The target is Methyltransferase-like protein 27-like from Astacidea, possibly a single domain of it.

Target sequence: MFTDTYDVVVVSGAMCEGHVPVRGIDDMVRVTKPGGLVVISMRLEFLETVEEYRNRLEPHMNQLEQKGVWHKVARTVVPGYYCGKEGVVFSYRVV

Starting nanobody, numbered sequentially along the chain: QVQLQESGGGLVQAGGSLRLSCAASGNYLVNADVGWYRQAPGKEREFVAAIFGDGDTGYADSVKGRFTISRDNAKNTVYLQMNSLKPEDTAVYYCASDKGRYWGQGTQVTVSS

Here is the predicted structure of the unmutated complex.
Amino acid sequence: MFTDTYDVVVVSGAMCEGHVPVRGIDDMVRVTKPGGLVVISMRLEFLETVEEYRNRLEPHMNQLEQKGVWHKVARTVVPGYYCGKEGVVFSYRVV
Amino acid sequence: QVQLQESGGGLVQAGGSLRLSCAASGNYLVNADVGWYRQAPGKEREFVAAIFGDGDTGYADSVKGRFTISRDNAKNTVYLQMNSLKPEDTAVYYCASDKGRYWGQGTQVTVSS
Repeated sequence: MFTDTYDVVVVSGAMCEGHVPVRGIDDMVRVTKPGGLVVISMRLEFLETVEEYRNRLEPHMNQLEQKGVWHKVARTVVPGYYCGKEGVVFSYRVV
Repeated sequence: QVQLQESGGGLVQAGGSLRLSCAASGNYLVNADVGWYRQAPGKEREFVAAIFGDGDTGYADSVKGRFTISRDNAKNTVYLQMNSLKPEDTAVYYCASDKGRYWGQGTQVTVSS
């Protein structure tokens, strides 16, 4: 089991239906060193259309920030992310 | 073993200021990531502020503009300057590091109206 191993963890294209669940964020934090960065990119619309993420993913991210597990650096909407669809990139520093 | 110790708590009137200190054995806090947390009676512990090894900082929305976290590497100490204090800031304040592996014992801050 890996903990506090990486300076940067990047998750791109794995936040979609049937793939990384909301709880996978806890593993991303676990493997990231103190002060390290977690970067997550995904289709923007999946925040609302994927049942695993709708009303669950961003609330979980916000809960972790309120508890001081990590701190939001950025939430950036990106045009043309996938087949002309918008994406969102989350960047968080582990505390 | 890292031992963290908070100090600087006390009783202060609303609108007042306090500066908390977080000290560690040895030089552990030099460039370490340090967070401040607080817990009021009957509530869950909540994040207050963090300072990272590169000097970047983060704050909870409830304290932005009123609290400032800083580090003095020469003194191996992290500070939390708390201005414009409100009764709702009353809590035990803790410093912590290494993703919550090390915690201090806490210092009481009480803000009277």

The structures and binding outcomes are all in silico predictions from a model of the interface, not measurements.

We begin in the binder's CDR3 with glutamate in place of Asp98, which ranks worse than the starting design, our incumbent. Asp98 sits near the target's Asp4, a like charge. Glutamate keeps that charge on a longer arm, and the model no longer places the binder reliably.

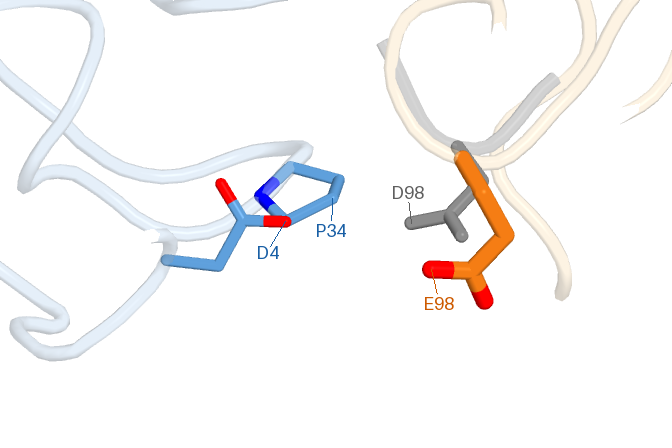
Glutamate in place of Asp98 near target Asp4 and Pro34, with the old side chain gray, the new one orange and target residues blue. Here and below, any dashes link polar atoms that lie close in one sampled model; a bond that most other predictions lack is treated as absent in the text.

Methionine in place of Asp98 also scores below the incumbent. It removes the negative charge beside the target's Asp4, yet no dependable pose emerges. Relieving that repulsion is apparently not enough.

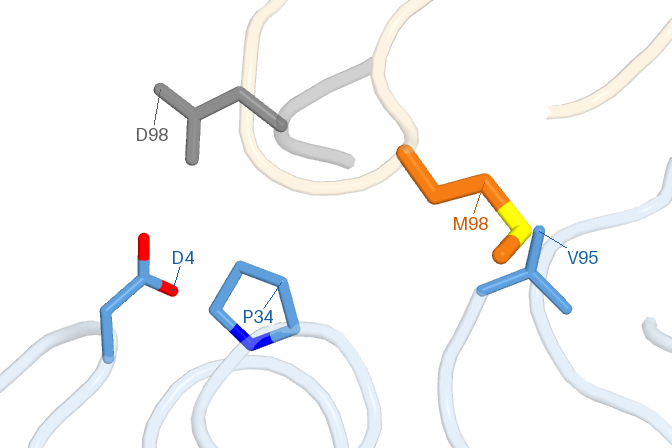
Methionine in place of Asp98, laid onto the earlier pose, with target Asp4, Pro34 and Val95.

Next door, leucine in place of Lys99 is predicted to be deleterious. The lysine forms a salt bridge with the target's Asp4, hydrogen bonds to the backbone of Val29, Arg30 and Thr32, and rests against Pro34 and Val94. Leucine has no amino group for those polar contacts, which may be why the pose becomes uncertain.

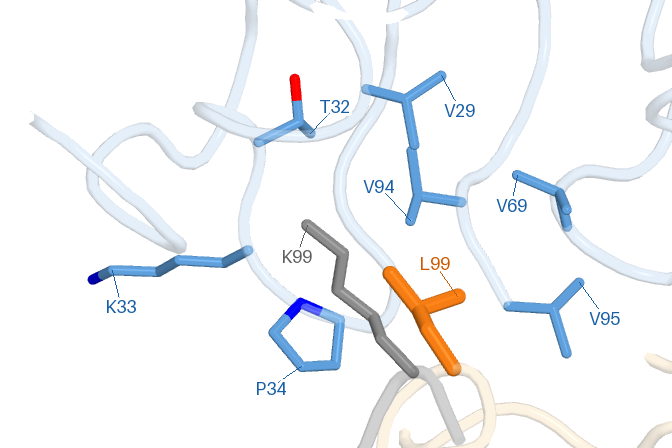
Leucine in place of Lys99, laid onto the earlier pose, with target Val29, Thr32, Pro34 and Val94.

In CDR2, tryptophan in place of Asp54 ranks worse. Asp54 pairs with the target's Arg93, as does the binder's Asp56. A bulky neutral ring cannot make that salt bridge, and the model finds no convincing arrangement.

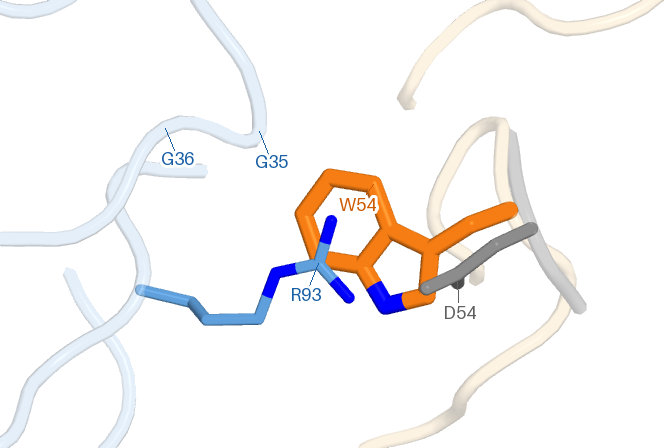
Tryptophan in place of Asp54, laid onto the earlier pose, with target Gly35, Gly36 and Arg93.

Histidine in place of Thr57, also in CDR2, is predicted to be neutral. Neither residue keeps a lasting contact with the target, and the incumbent stays.

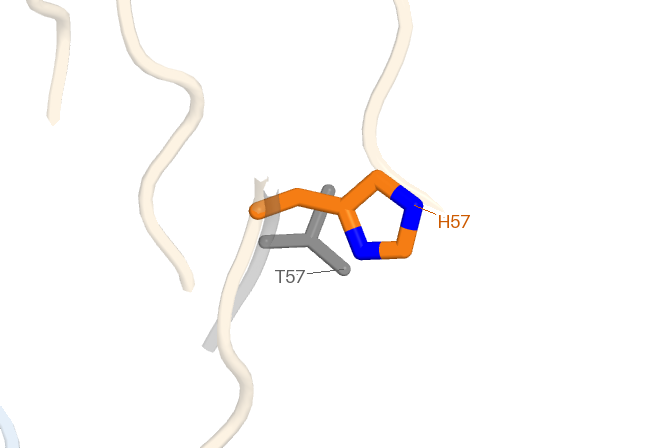
Histidine in place of Thr57, with no target residue close enough to draw.

With methionine in place of Lys99, predicted binding is weaker and the pose is unreliable. Methionine is long and flexible like lysine but lacks the charged tip, suggesting that this pocket needs more than a hydrocarbon-like arm.

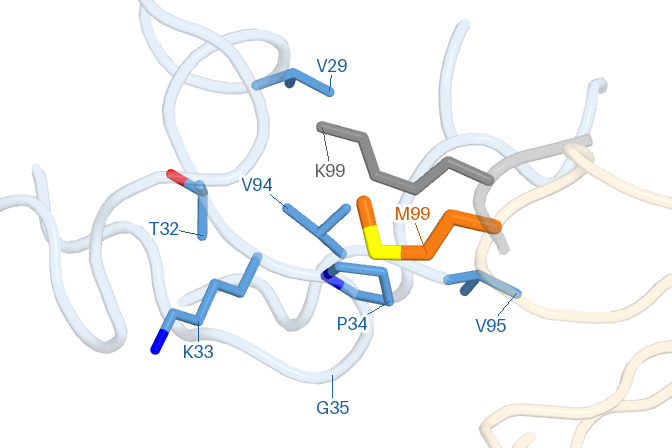
Methionine in place of Lys99, laid onto the earlier pose, with target Val29, Thr32, Pro34 and Val94.

Histidine in place of Asp98 scores about level with the incumbent. The like-charge pairing disappears, and the ring just grazes the target's Val95. Elsewhere, the binder's Asp33 meets Val95 and Glu44 hydrogen bonds to Gln66, while Phe47 trades the target's Gln66 and Gly68 for Glu65. The rearrangement brings no clear gain, so we keep aspartate.

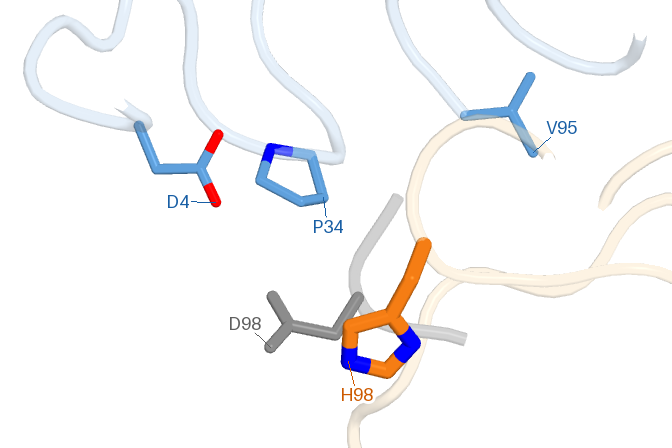
Histidine in place of Asp98, with target Asp4, Pro34 and Val95.

For glutamate in place of Ala50, the predicted effect is negative. This small CDR2 residue lies against the target's Val95. A larger, charged group probably fits poorly in that nonpolar spot, and the model cannot settle on a pose.

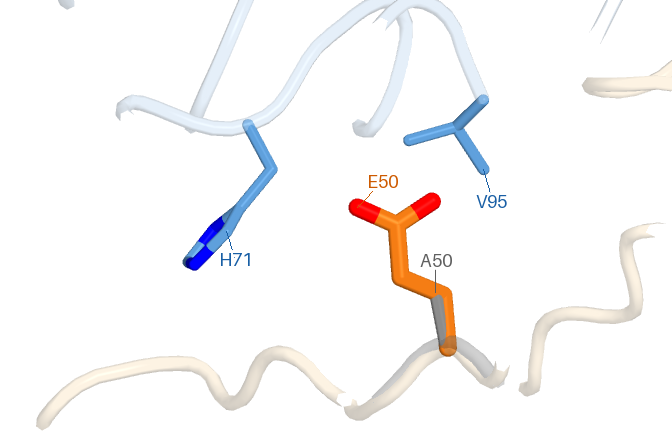
Glutamate in place of Ala50, laid onto the earlier pose, with target His71 and Val95.

Valine in place of Asp98 ranks worse, again without a trustworthy pose. Although aspartate faces a like charge on the target, none of the substitutions here improves on it. The contacts do not explain why only histidine is tolerated.

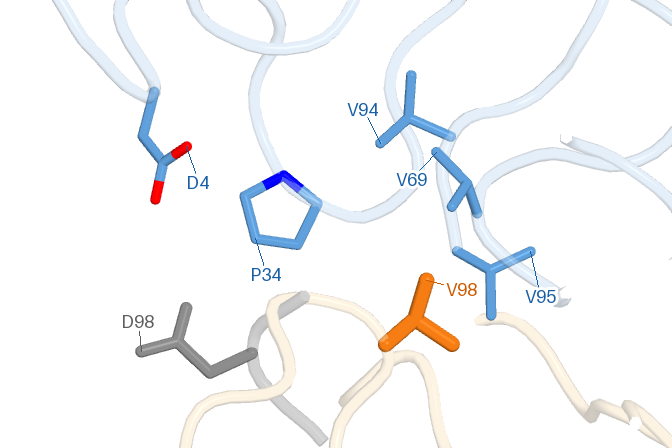
Valine in place of Asp98, laid onto the earlier pose, with target Asp4, Pro34 and Val95.

Tyrosine in place of Phe52, in CDR2, scores far above the incumbent and replaces it. Phenylalanine lies against the target's Gly35, Arg93 and Val95, and tyrosine keeps the first two. The binder's Asp33 now touches Pro34, and in the framework Glu44 and Arg45 engage Gln66 as Phe47 lets go of Gln66 and Gly68. The added hydroxyl may suit the polar surroundings, but tyrosine shows no hydrogen bond at this step, so the size of the gain is not readily explained.

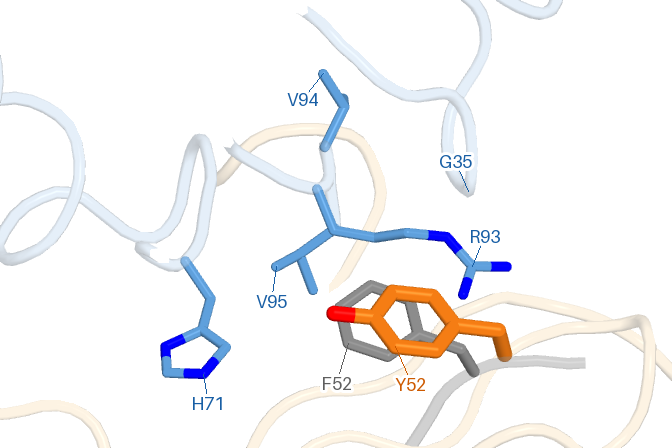
Tyrosine in place of Phe52, with target Gly35, His71, Arg93 and Val95.

On that background, valine in place of Asp33 in CDR1 is predicted to be beneficial, and we carry it forward. Aspartate hydrogen bonds to the backbone of the target's Gly35 while lying against Pro34 and Val95. Valine gives up the bond and keeps the packing, plausibly a better match for two nonpolar neighbors. The binder's Tyr52 also gains a hydrogen bond to His71, while Asp54 loses its salt bridge to Arg93 in this model.

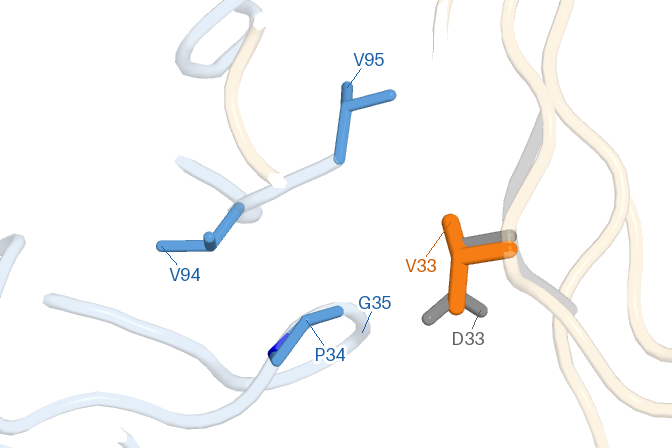
Valine in place of Asp33, with target Pro34, Gly35 and Val95.

With arginine in place of Gly100 in CDR3, predicted binding is stronger, giving us a new incumbent. Glycine offers only a backbone hydrogen bond to the target's Gly68. Arginine bonds to the backbone of both Gly68 and Val95 and lies along Gly68 and Val69, so its reach and hydrogen bond donors seem useful. In the framework, Tyr37 and Phe47 regain their hold on the target's Gly68 and Gln66, while Glu44 and Arg45 release Gln66.

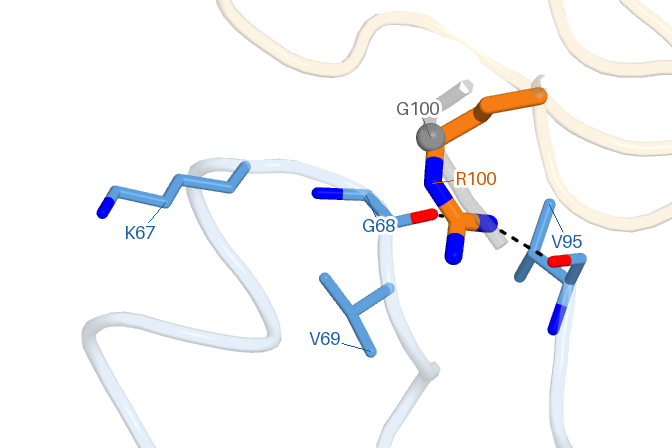
Arginine in place of Gly100, with target Gly68, Val69 and Val95.

Asparagine in place of Arg101 ranks far worse. In the incumbent, this CDR3 arginine makes a salt bridge with the target's Asp4. The shorter, neutral asparagine holds no stable contact and the binder shifts, which suggests that the charge pair helps fix its position.

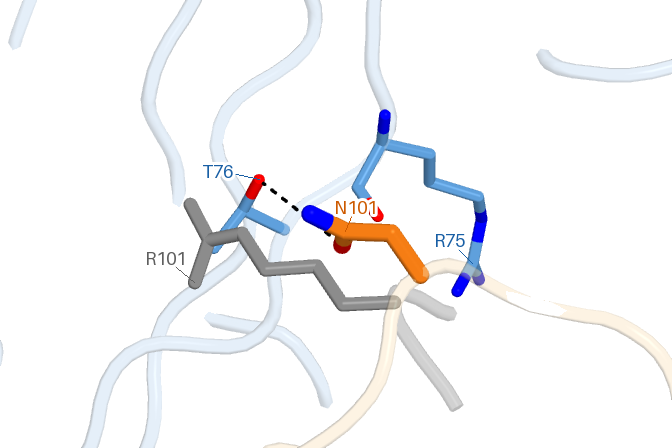
Asparagine in place of Arg101, with the old binder laid onto the new pose and target Arg75 and Thr76 drawn.

Tryptophan in place of Lys99 scores far below the incumbent. The ring touches the target's Thr5, Thr32, Lys33 and Pro34 and keeps a hydrogen bond to the Thr32 backbone, but the links to Asp4, Val29 and Arg30 vanish. The binder's Arg100 also loses its bond to Gly68, and Arg101 its salt bridge. As with leucine and methionine, packing does not seem to make up for lysine's charged tip.

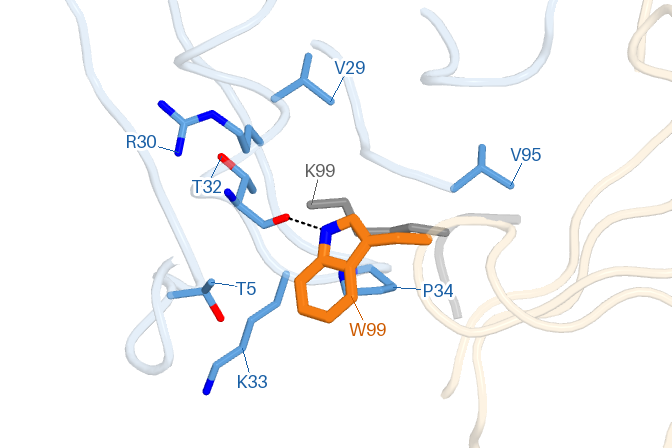
Tryptophan in place of Lys99, with target Thr5, Val29, Arg30, Thr32 and Pro34.

In CDR2, arginine in place of Gly58 is predicted to be deleterious. Glycine only brushes the target's His71, whereas arginine presses against it, and the binder's Phe47, Tyr52 and Lys99 pick up contacts too. However, Phe47 and Ala50 both leave the target's Val95, and Phe47 loses its backbone bond to Gln66. The extra bulk may push the binder off more valuable contacts.

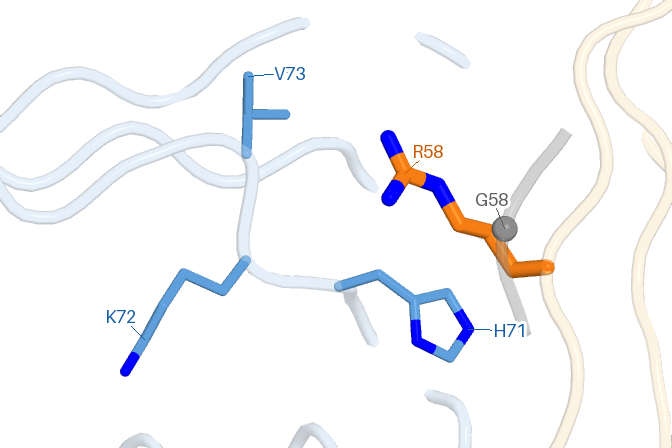
Arginine in place of Gly58, with target His71, Lys72 and Val73.

For threonine in place of Tyr52, the predicted effect is strongly negative. In the incumbent, tyrosine covers the target's Gly35, Arg93 and Val95 and hydrogen bonds to the Arg93 backbone. Threonine only touches Arg93. The binder's Phe47 also loses Val95, and Asp54 loses the salt bridge it had recovered. A hydroxyl apparently needs the ring's reach and surface to be useful here.

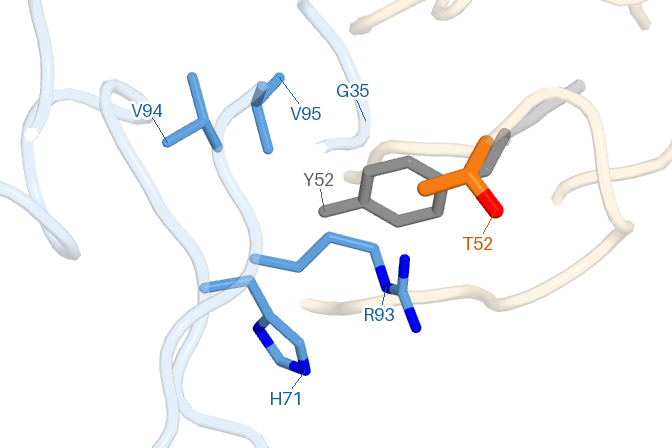
Threonine in place of Tyr52, with target Gly35, Arg93 and Val95.

Tyrosine in place of Arg100 ranks far worse. It still lies against the target's Gly68 and Val69, but the hydrogen bonds to the Gly68 and Val95 backbone are gone, and the binder's Phe47 slips off Val95. Those bonds probably matter more than simply filling the space.

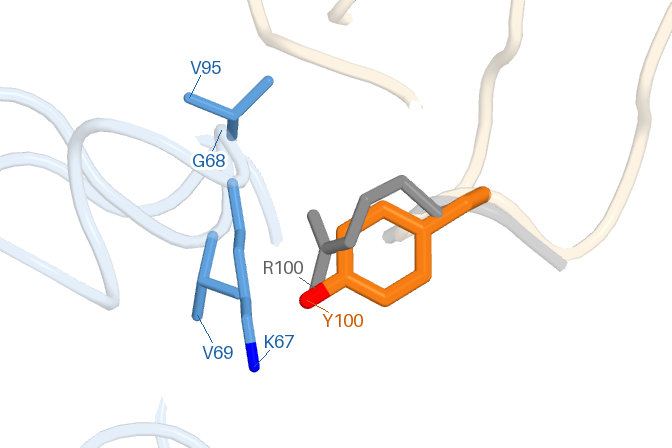
Tyrosine in place of Arg100, with target Gly68, Val69 and Val95.

The best design therefore carries three substitutions: tyrosine in place of Phe52, valine in place of Asp33 and arginine in place of Gly100. It ranks far better than the start, with a confidently predicted interface.

Its sequence: QVQLQESGGGLVQAGGSLRLSCAASGNYLVNAVVGWYRQAPGKEREFVAAIYGDGDTGYADSVKGRFTISRDNAKNTVYLQMNSLKPEDTAVYYCASDKRRYWGQGTQVTVSS

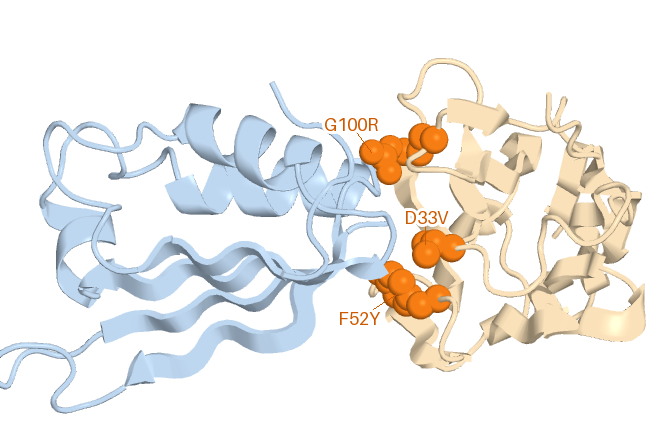
The final complex, with the target pale blue, the binder pale orange and the side chains that differ from the start as orange spheres.

So what does this target want? The predictions favor a positively charged CDR3: Lys99 reaching the target's Asp4 and the backbone of Val29, Arg30 and Thr32, Arg100 bonding to the backbone of Gly68 and Val95, and Arg101 pairing with Asp4. They favor small nonpolar binder residues, Val33 and Ala50, against the patch formed by the target's Pro34 and Val95. At binder position 52 they prefer tyrosine, spanning the target's Gly35, Arg93 and Val95, with Asp54 nearby to pair with Arg93. The binder's Asp56 also meets Arg93, and its Tyr37 and Phe47 hold the loop around the target's Gly68, though those three positions are untested.

The predictions argue against neutral replacements for the binder's Lys99, Arg100, Arg101 or Asp54, against a small side chain at 52, and against large charged ones at 50 or 58. They also give no reason to replace Asp98, even though it sits beside a like charge.